# A minibinder against the tryptophan-bearing face of a DUF736 protein

A tryptophan near the C-terminus is the landmark of this site on the DUF736 domain-containing protein from Martelella. It sits in a loop beside a group of strands that offer both polar and hydrophobic side chains. The binder is a helical miniprotein of 93 residues. All structures and binding outcomes described here come from computation, and none has been measured.

Target sequence: MKNMERLNYVQFDATRETFEGNIASLEFDEDIRGVKLDNNNEGSPAYRVYGKTPKDREVEIGAVWRRKNEQGQEYFQMSVHMPGRTVRANLGKYPGEIDDKLMSVIFWRD

Starting binder sequence: SKITTEAEKKEALKALKKWKKELKKAKNFKELAKVYIEALDYFLERMESRSVLDYVRESKRVLEKFDEETFPEAKKLALSFIDNMTNIVFNLQ

Structure prediction before any mutation:
Amino acid sequence: MKNMERLNYVQFDATRETFEGNIASLEFDEDIRGVKLDNNNEGSPAYRVYGKTPKDREVEIGAVWRRKNEQGQEYFQMSVHMPGRTVRANLGKYPGEIDDKLMSVIFWRD
Amino acid sequence: SKITTEAEKKEALKALKKWKKELKKAKNFKELAKVYIEALDYFLERMESRSVLDYVRESKRVLEKFDEETFPEAKKLALSFIDNMTNIVFNLQ
Repeated sequence: MKNMERLNYVQFDATRETFEGNIASLEFDEDIRGVKLDNNNEGSPAYRVYGKTPKDREVEIGAVWRRKNEQGQEYFQMSVHMPGRTVRANLGKYPGEIDDKLMSVIFWRD
Repeated sequence: SKITTEAEKKEALKALKKWKKELKKAKNFKELAKVYIEALDYFLERMESRSVLDYVRESKRVLEKFDEETFPEAKKLALSFIDNMTNIVFNLQ
């Protein structure tokens, strides 16, 4: 129900094995699903990200990566492959929500 | 006034560290809101991405729903905002 009213978010399930959400802009509008990868290597993604084709077939469109800031705090960054470029976003706690499993997808470039 | 140079990026990161300390020391909603609004307005004036600006605007809007009774929740919100913006500013080119 709330998914229909929200844009640019992911909602992790209870075990953080999957997430569902969407990404939306003037250039794209996709429901997305993420699946956790079992590899914790620094050069490997944390989640594989899937979108849908026009015939409702699931397709890999990107990944969620573990990053560290200058304070050593870990955060997630999503990459999504578009024709001709890769768009990137940070995941951050959703405004006004205490639930750590609901996160905003924040694209820092136009 | 946009954050486009390395010097502007460093200035923003320094300001974020300052605001984080001030937010942690806030003892009530009035003190918290004063610092948090300063940080919100700083980024409203300096960010170019529509996605970031939407995030900052929504963060400012939801602050209106908090008061002294919900101060602990507002404090968590404000500190989360600082952390999110720190990570965003760190990635700016």

The binder meets the target mainly through helices 3 and 4. Its Ser49, Ser51 and Val52, around the start of helix 3, lie along the target stretch from Ile106 to Trp108, the landmark tryptophan. Later turns of that helix face target Pro95. Helix 4 runs from target Ile98, across the strand carrying Asn90 and Lys93, to Asn69 and Glu70. Each step makes a single mutation in the parent sequence, meaning the best design so far, and is compared with that parent.

## The two helices and the loop before helix 3

Step 1 makes Ser59→Gln in helix 3, and predicted binding comes out about equal to that of the parent sequence. The serine only grazes target Pro95, whereas the longer glutamine rests against it. Nearby, binder Tyr55 gains a hydrogen bond to the backbone of target Lys93 and a contact with Ser104, while binder Asn84 loses its bond to the Lys93 backbone. The gains and the loss may offset each other. Ser59 stays.

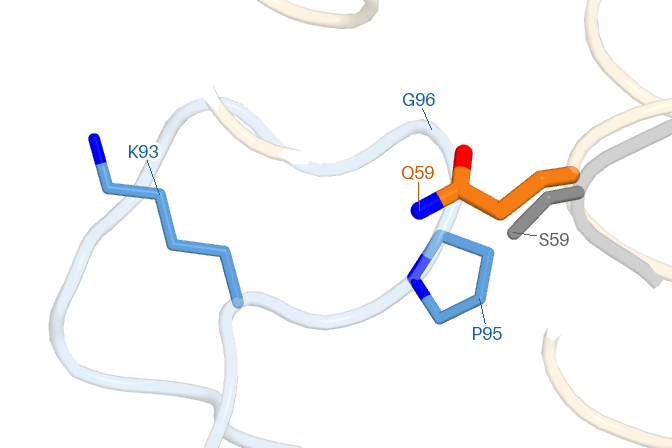
Ser59→Gln, with the old side chain in gray, the new one in orange, and target Lys93, Pro95 and Gly96 in blue. Only one of the repeated predictions is pictured each time, with dashes for its possible hydrogen bonds; only those that persist from model to model count as bonds in the text.

Step 2 moves to helix 4, where the Asn87→Met variant loses to the parent sequence on predicted affinity. The asparagine hydrogen-bonds to target Asn69, leans on Tyr75 and bonds through its backbone to Asn90. Methionine keeps only the Tyr75 contact. Binder Ile88 also loses touch with target Asn90, although binder Asn91 gains a backbone hydrogen bond to Trp108. An amide can both donate and accept hydrogen bonds, so it probably suits this polar patch better than a hydrophobic thioether. Asn87 is kept.

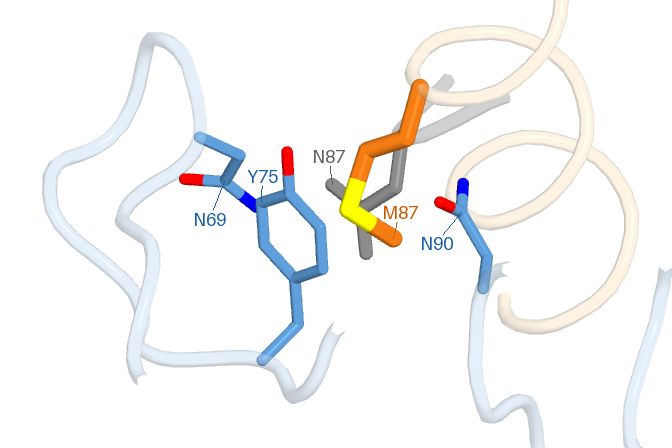
Asn87→Met beside target Asn69, Tyr75 and Asn90.

Step 3 tests Ser49→Lys, in the loop before helix 3, and its modelled binding is judged worse. The serine hydrogen-bonds to the backbone of target Phe107 and sits against Trp108. Lysine touches both aromatic residues and forms a salt bridge with target Asp110, but gives up the backbone bond. Hydrogen bonds from binder Arg50 to Asp110 and from binder Asn91 to target Asn90 disappear too. A salt bridge at a flexible chain end competes with water, and here it seems a poor trade for a well-placed hydroxyl. Ser49 remains.

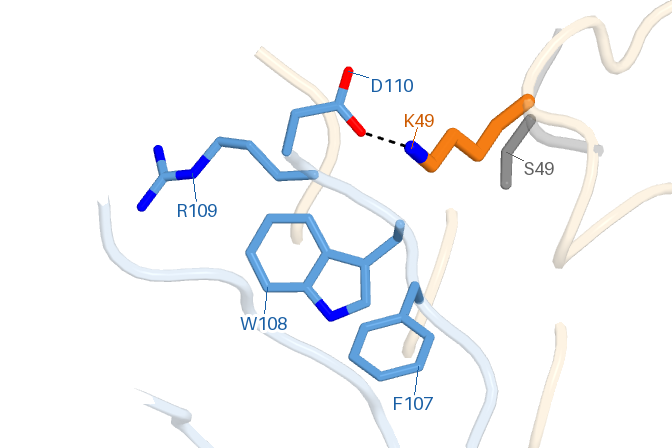
Ser49→Lys with target Phe107, Trp108, Arg109 and Asp110.

Step 4 makes Phe90→Glu, near the end of helix 4, and predicted binding comes out far stronger than for the parent sequence. The phenylalanine simply lies against target Glu70. Glutamate keeps that contact, adds one with Asn69 and hydrogen-bonds to the Glu70 backbone. This puts two negative charges close together, which would ordinarily count against a mutation. However, a carboxylate is a good acceptor for a backbone NH, and the likely reading is that this bond and the better match to a polar loop outweigh the repulsion. Glu90 is carried forward in the new parent sequence.

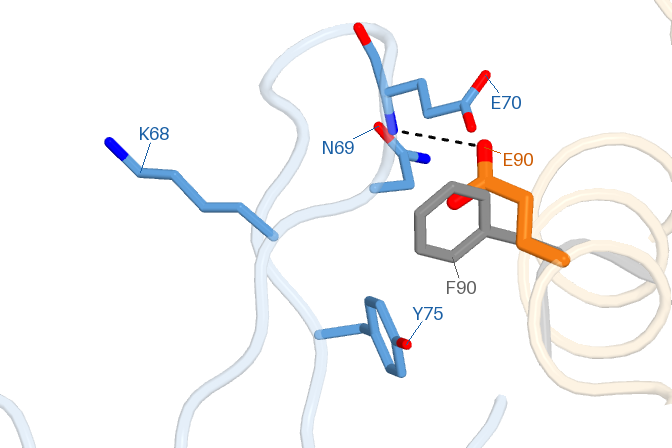
Phe90→Glu with target Lys68, Asn69, Glu70 and Tyr75.

In step 5, the helix 3 variant Tyr55→Arg loses heavily to this parent on predicted affinity. The tyrosine lies against target Pro95 and Ile106. Arginine still reaches both, touches and hydrogen-bonds to Ser104, and bonds to the backbone of target Leu7 and Asn8. Elsewhere, however, binder Ser49 and Val52 come away from Trp108, and binder Val62 from Pro95.

New hydrogen bonds do not guarantee a better interface. A flat aromatic ring suits proline and isoleucine surfaces, whereas placing a charged group there means stripping away its water. That cost and the loosened neighbouring contacts plausibly explain the drop. Tyr55 is retained.

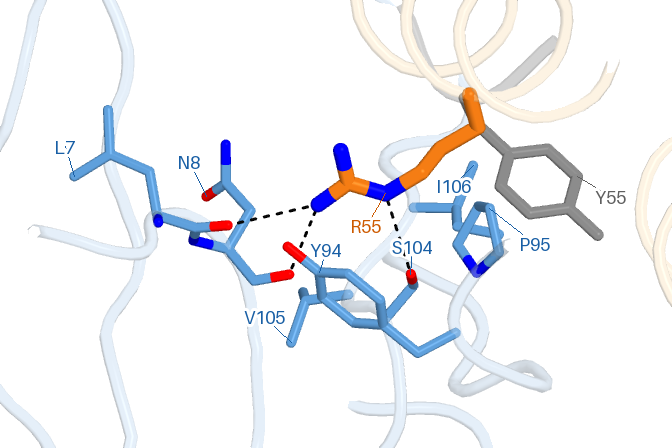
Tyr55→Arg among target Leu7, Asn8, Pro95, Ser104 and Ile106.

## Helix 4 and the binder's tail

Step 6 compares Gln93→Asn, at the binder's C-terminus, with the parent sequence, and computed binding is judged equivalent. The glutamine only brushes target Trp108 and Arg109, and the shorter asparagine makes no lasting contact at all. Binder Asn91 gains a backbone hydrogen bond to Trp108 and binder Leu92 settles against that residue, without evident benefit. The terminal side chain appears to contribute little, and Gln93 stays.

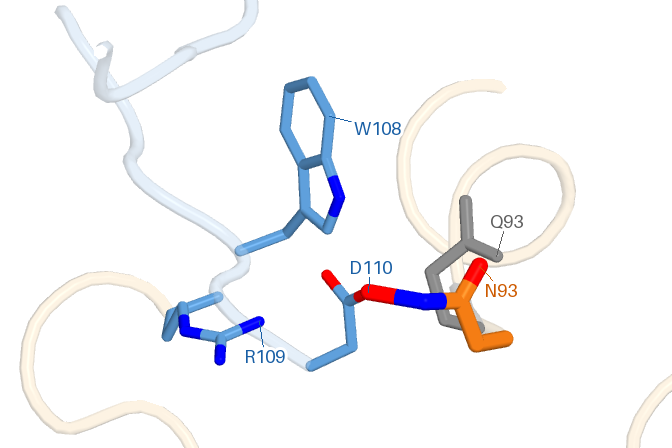
Gln93→Asn near target Trp108, Arg109 and Asp110.

With Glu90→Gln in step 7, predicted binding comes out weaker than for the parent sequence. The comparison is informative because glutamine has almost the shape of glutamate but no charge. It keeps the contacts with target Asn69 and Glu70 and removes the pairing of like charges, yet it loses the hydrogen bond to the Glu70 backbone. Phenylalanine and glutamine both lack that bond and both rank below glutamate, which supports the idea that the bond matters more than the repulsion. Glu90 is kept.

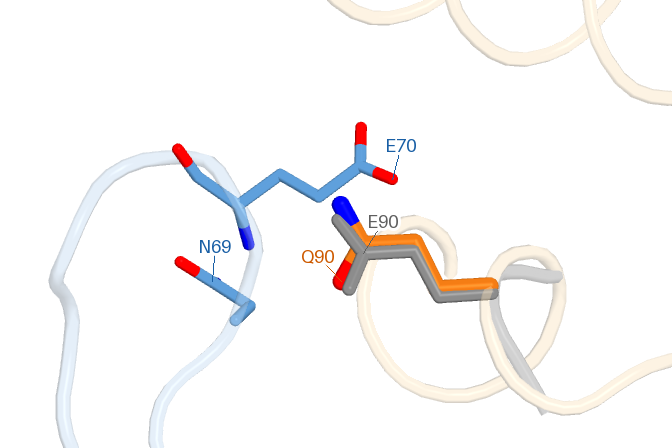
Glu90→Gln beside target Asn69 and Glu70.

In step 8, the Asp83→Asn variant ties with the parent sequence on predicted affinity. This again swaps a carboxylate on helix 4 for its amide, but here both side chains merely skim target Gln73. Binder Asn91 and Leu92 pick up the same Trp108 contacts as in step 6, again without changing the outcome. With no close partner on the target, the charge at position 83 probably has little to do. Asp83 remains.

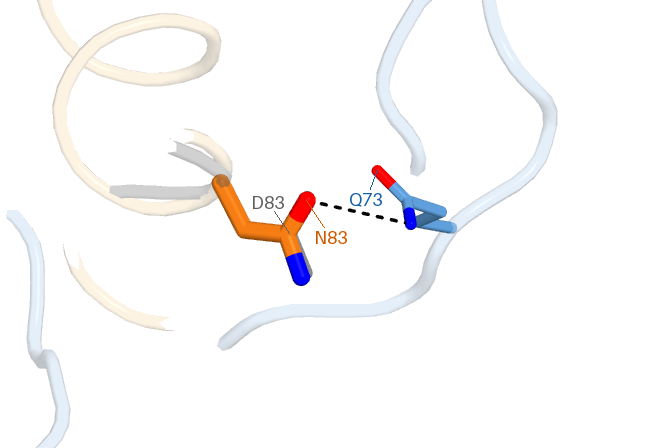
Asp83→Asn next to target Gln73.

Step 9 tries Leu92→Tyr in the binder's tail, and its modelled binding is judged worse. Neither side chain makes more than glancing contact with target Trp108. The differences lie elsewhere: binder Ser49 loses contact with Trp108, and binder Val52 with both Ile106 and Trp108. The bulkier ring may disturb how the start of helix 3 sits on the target while adding nothing of its own. Leu92 is retained.

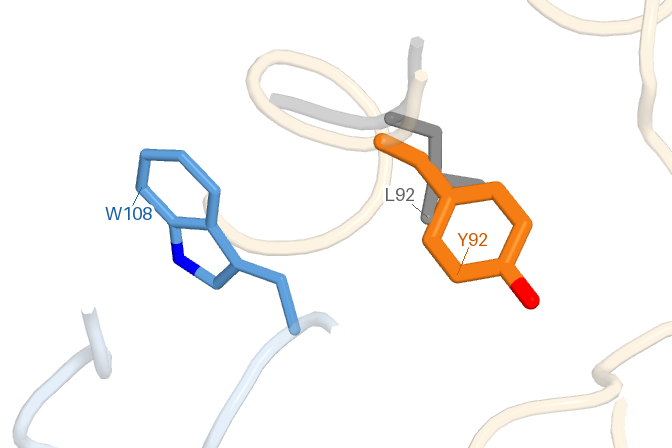
Leu92→Tyr next to target Trp108.

With Asn84→Asp in step 10, predicted binding comes out stronger than for the parent sequence. In the current parent, this helix 4 asparagine rests on target Gly92 but lacks the hydrogen bond to the Lys93 backbone seen in the starting model. Aspartate keeps the Gly92 contact and makes that bond. A charged acceptor may hold a backbone NH more firmly than a neutral amide does, echoing the comparison at position 90. Asp84 joins Glu90 in the parent sequence.

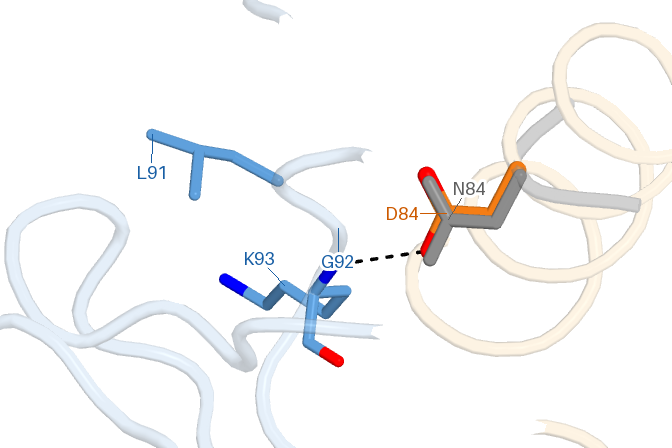
Asn84→Asp with target Leu91, Gly92 and Lys93.

## Around the target's proline loop and C-terminus

In step 11, the Glu73→Pro variant ties with the updated parent on predicted affinity. Both residues lie against target Ile98, so this contact does not seem to need a charge. Proline often disrupts helices because it has no backbone NH, but position 73 comes early in helix 4, where proline is generally easier to accommodate. Glu73 stays.

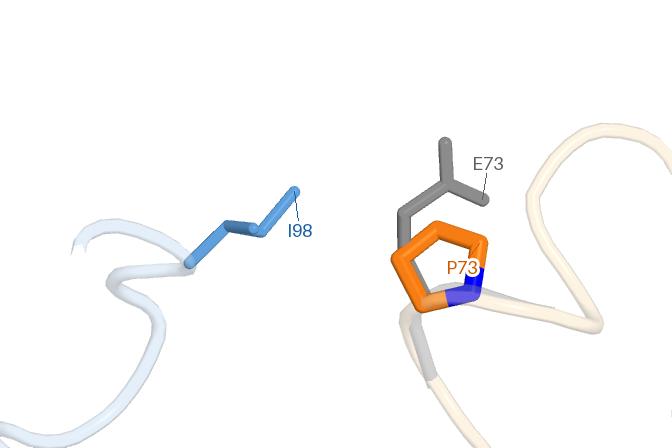
Glu73→Pro beside target Ile98.

Step 12 returns to helix 3 with Ser59→Leu, and computed binding is judged worse than the parent's. Leucine sits against target Pro95, which the serine scarcely reaches, and no other contact changes, so the contacts do not explain the loss. Glutamine also reaches Pro95 in step 1, on an earlier parent, and only ties. Closing this gap therefore brings no predicted advantage with either side chain, and Ser59 is kept.

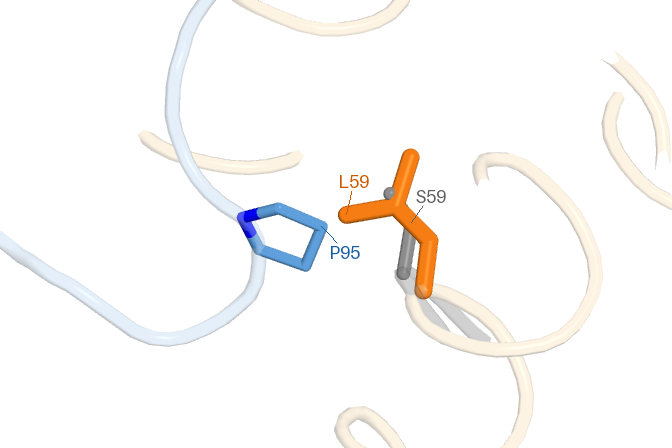
Ser59→Leu beside target Pro95.

With Ser80→Ala in step 13, predicted binding comes out about level with the parent sequence. The helix 4 serine touches target Lys93 without hydrogen-bonding to it, and alanine preserves the contact. The hydroxyl therefore looks dispensable here, with either small residue able to serve. Ser80 remains.

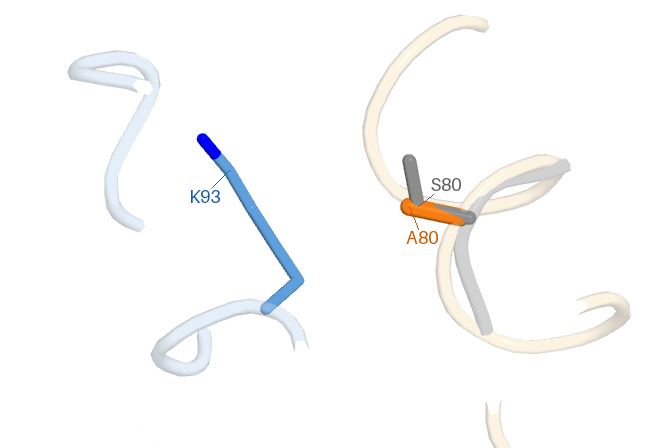
Ser80→Ala next to target Lys93.

In step 14, Arg50→Tyr, at the start of helix 3, ties with the parent sequence on predicted affinity. The arginine hydrogen-bonds through its backbone to target Asp110, while the tyrosine has no persistent contact with the target. That bond to the target's terminal residue is apparently worth little, which suggests that its loss is not the main trouble in step 3. Arg50 is retained.

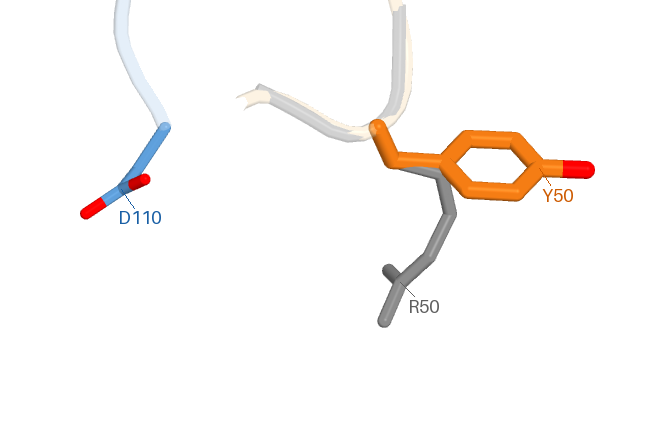
Arg50→Tyr near target Asp110.

Step 15 sets Glu58→Thr, further along helix 3, against the parent sequence, and modelled binding is judged equivalent. Threonine rests on target Pro95, as glutamate does. The backbone bond from binder Arg50 to target Asp110 is lost, again at no apparent cost. The proline contact seems not to depend on a long, charged side chain. Glu58 stays.

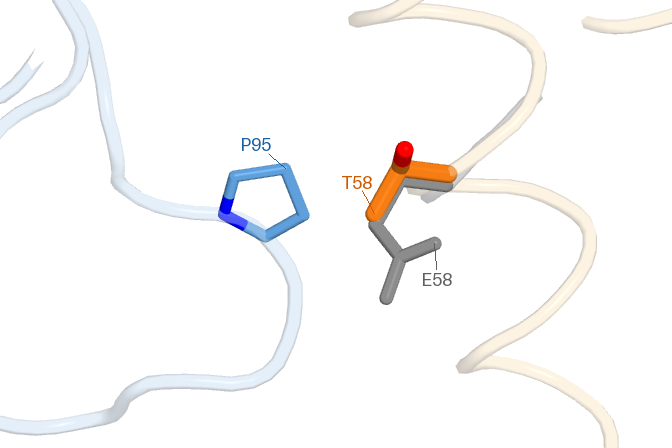
Glu58→Thr beside target Pro95.

With Glu58→Ser in step 16, predicted binding also comes out about equal to that of the parent sequence. Even this small side chain maintains the contact with target Pro95. Glutamate, threonine and serine differ in length, branching and charge, so the position appears tolerant, at least among polar residues. The parent sequence is unchanged.

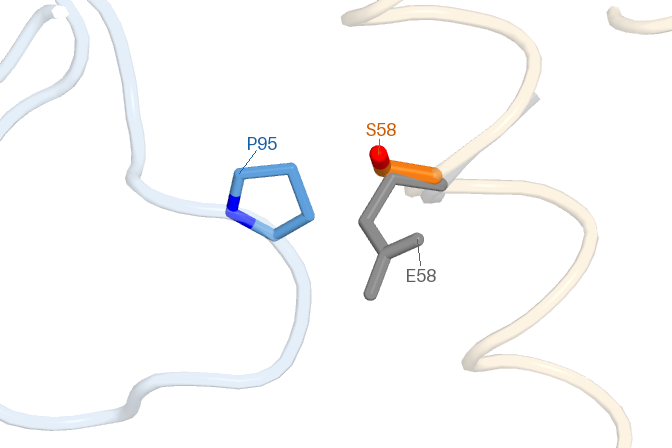
Glu58→Ser beside target Pro95.

## The interface as a whole

The best design in the series carries Asn84→Asp/Phe90→Glu. It is predicted to bind far better than the starting design, and its interface is modelled with confidence.

Final binder sequence: SKITTEAEKKEALKALKKWKKELKKAKNFKELAKVYIEALDYFLERMESRSVLDYVRESKRVLEKFDEETFPEAKKLALSFIDDMTNIVENLQ

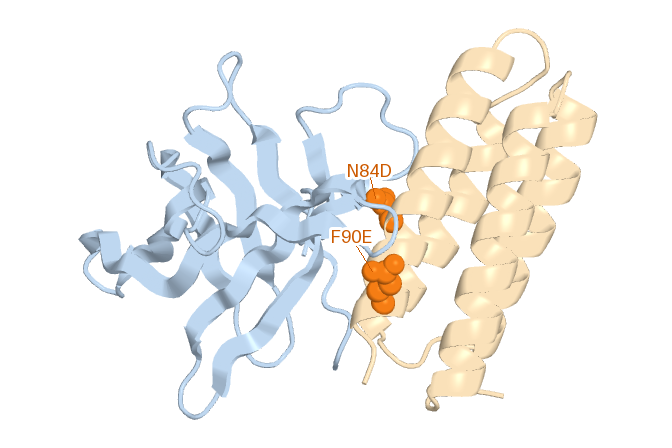
The whole final complex, with the target in pale blue, the binder in pale orange, and the side chains that differ from the start, Asp84 and Glu90, as orange spheres.

Along helix 4, the predictions favor polar side chains that form hydrogen bonds. Carboxylates at binder positions 84 and 90 engage the backbone of target Lys93 and Glu70, and each outranks its matching amide. Between them, Asn87 is preferred to methionine. Binder Asn91 bonds to target Tyr75 and Gln77 in the final model, though no step tests it.

Around helix 3, the predictions favor the aromatic Tyr55 against target Pro95 and Ile106, and the small hydroxyl side chain of Ser49 at the Phe107 backbone. Binder Val52 supplies hydrophobic contact with Ile106 and Trp108, and both variants that separate it from the tryptophan rank lower. Binder positions 50, 58, 73, 80, 83 and 93 tolerate the substitutions tried. The changes the predictions disfavor are arginine at 55 above all, along with lysine at 49, leucine at 59, tyrosine at 92, and hydrophobic side chains at 87 and 90, where the target offers hydrogen-bonding partners.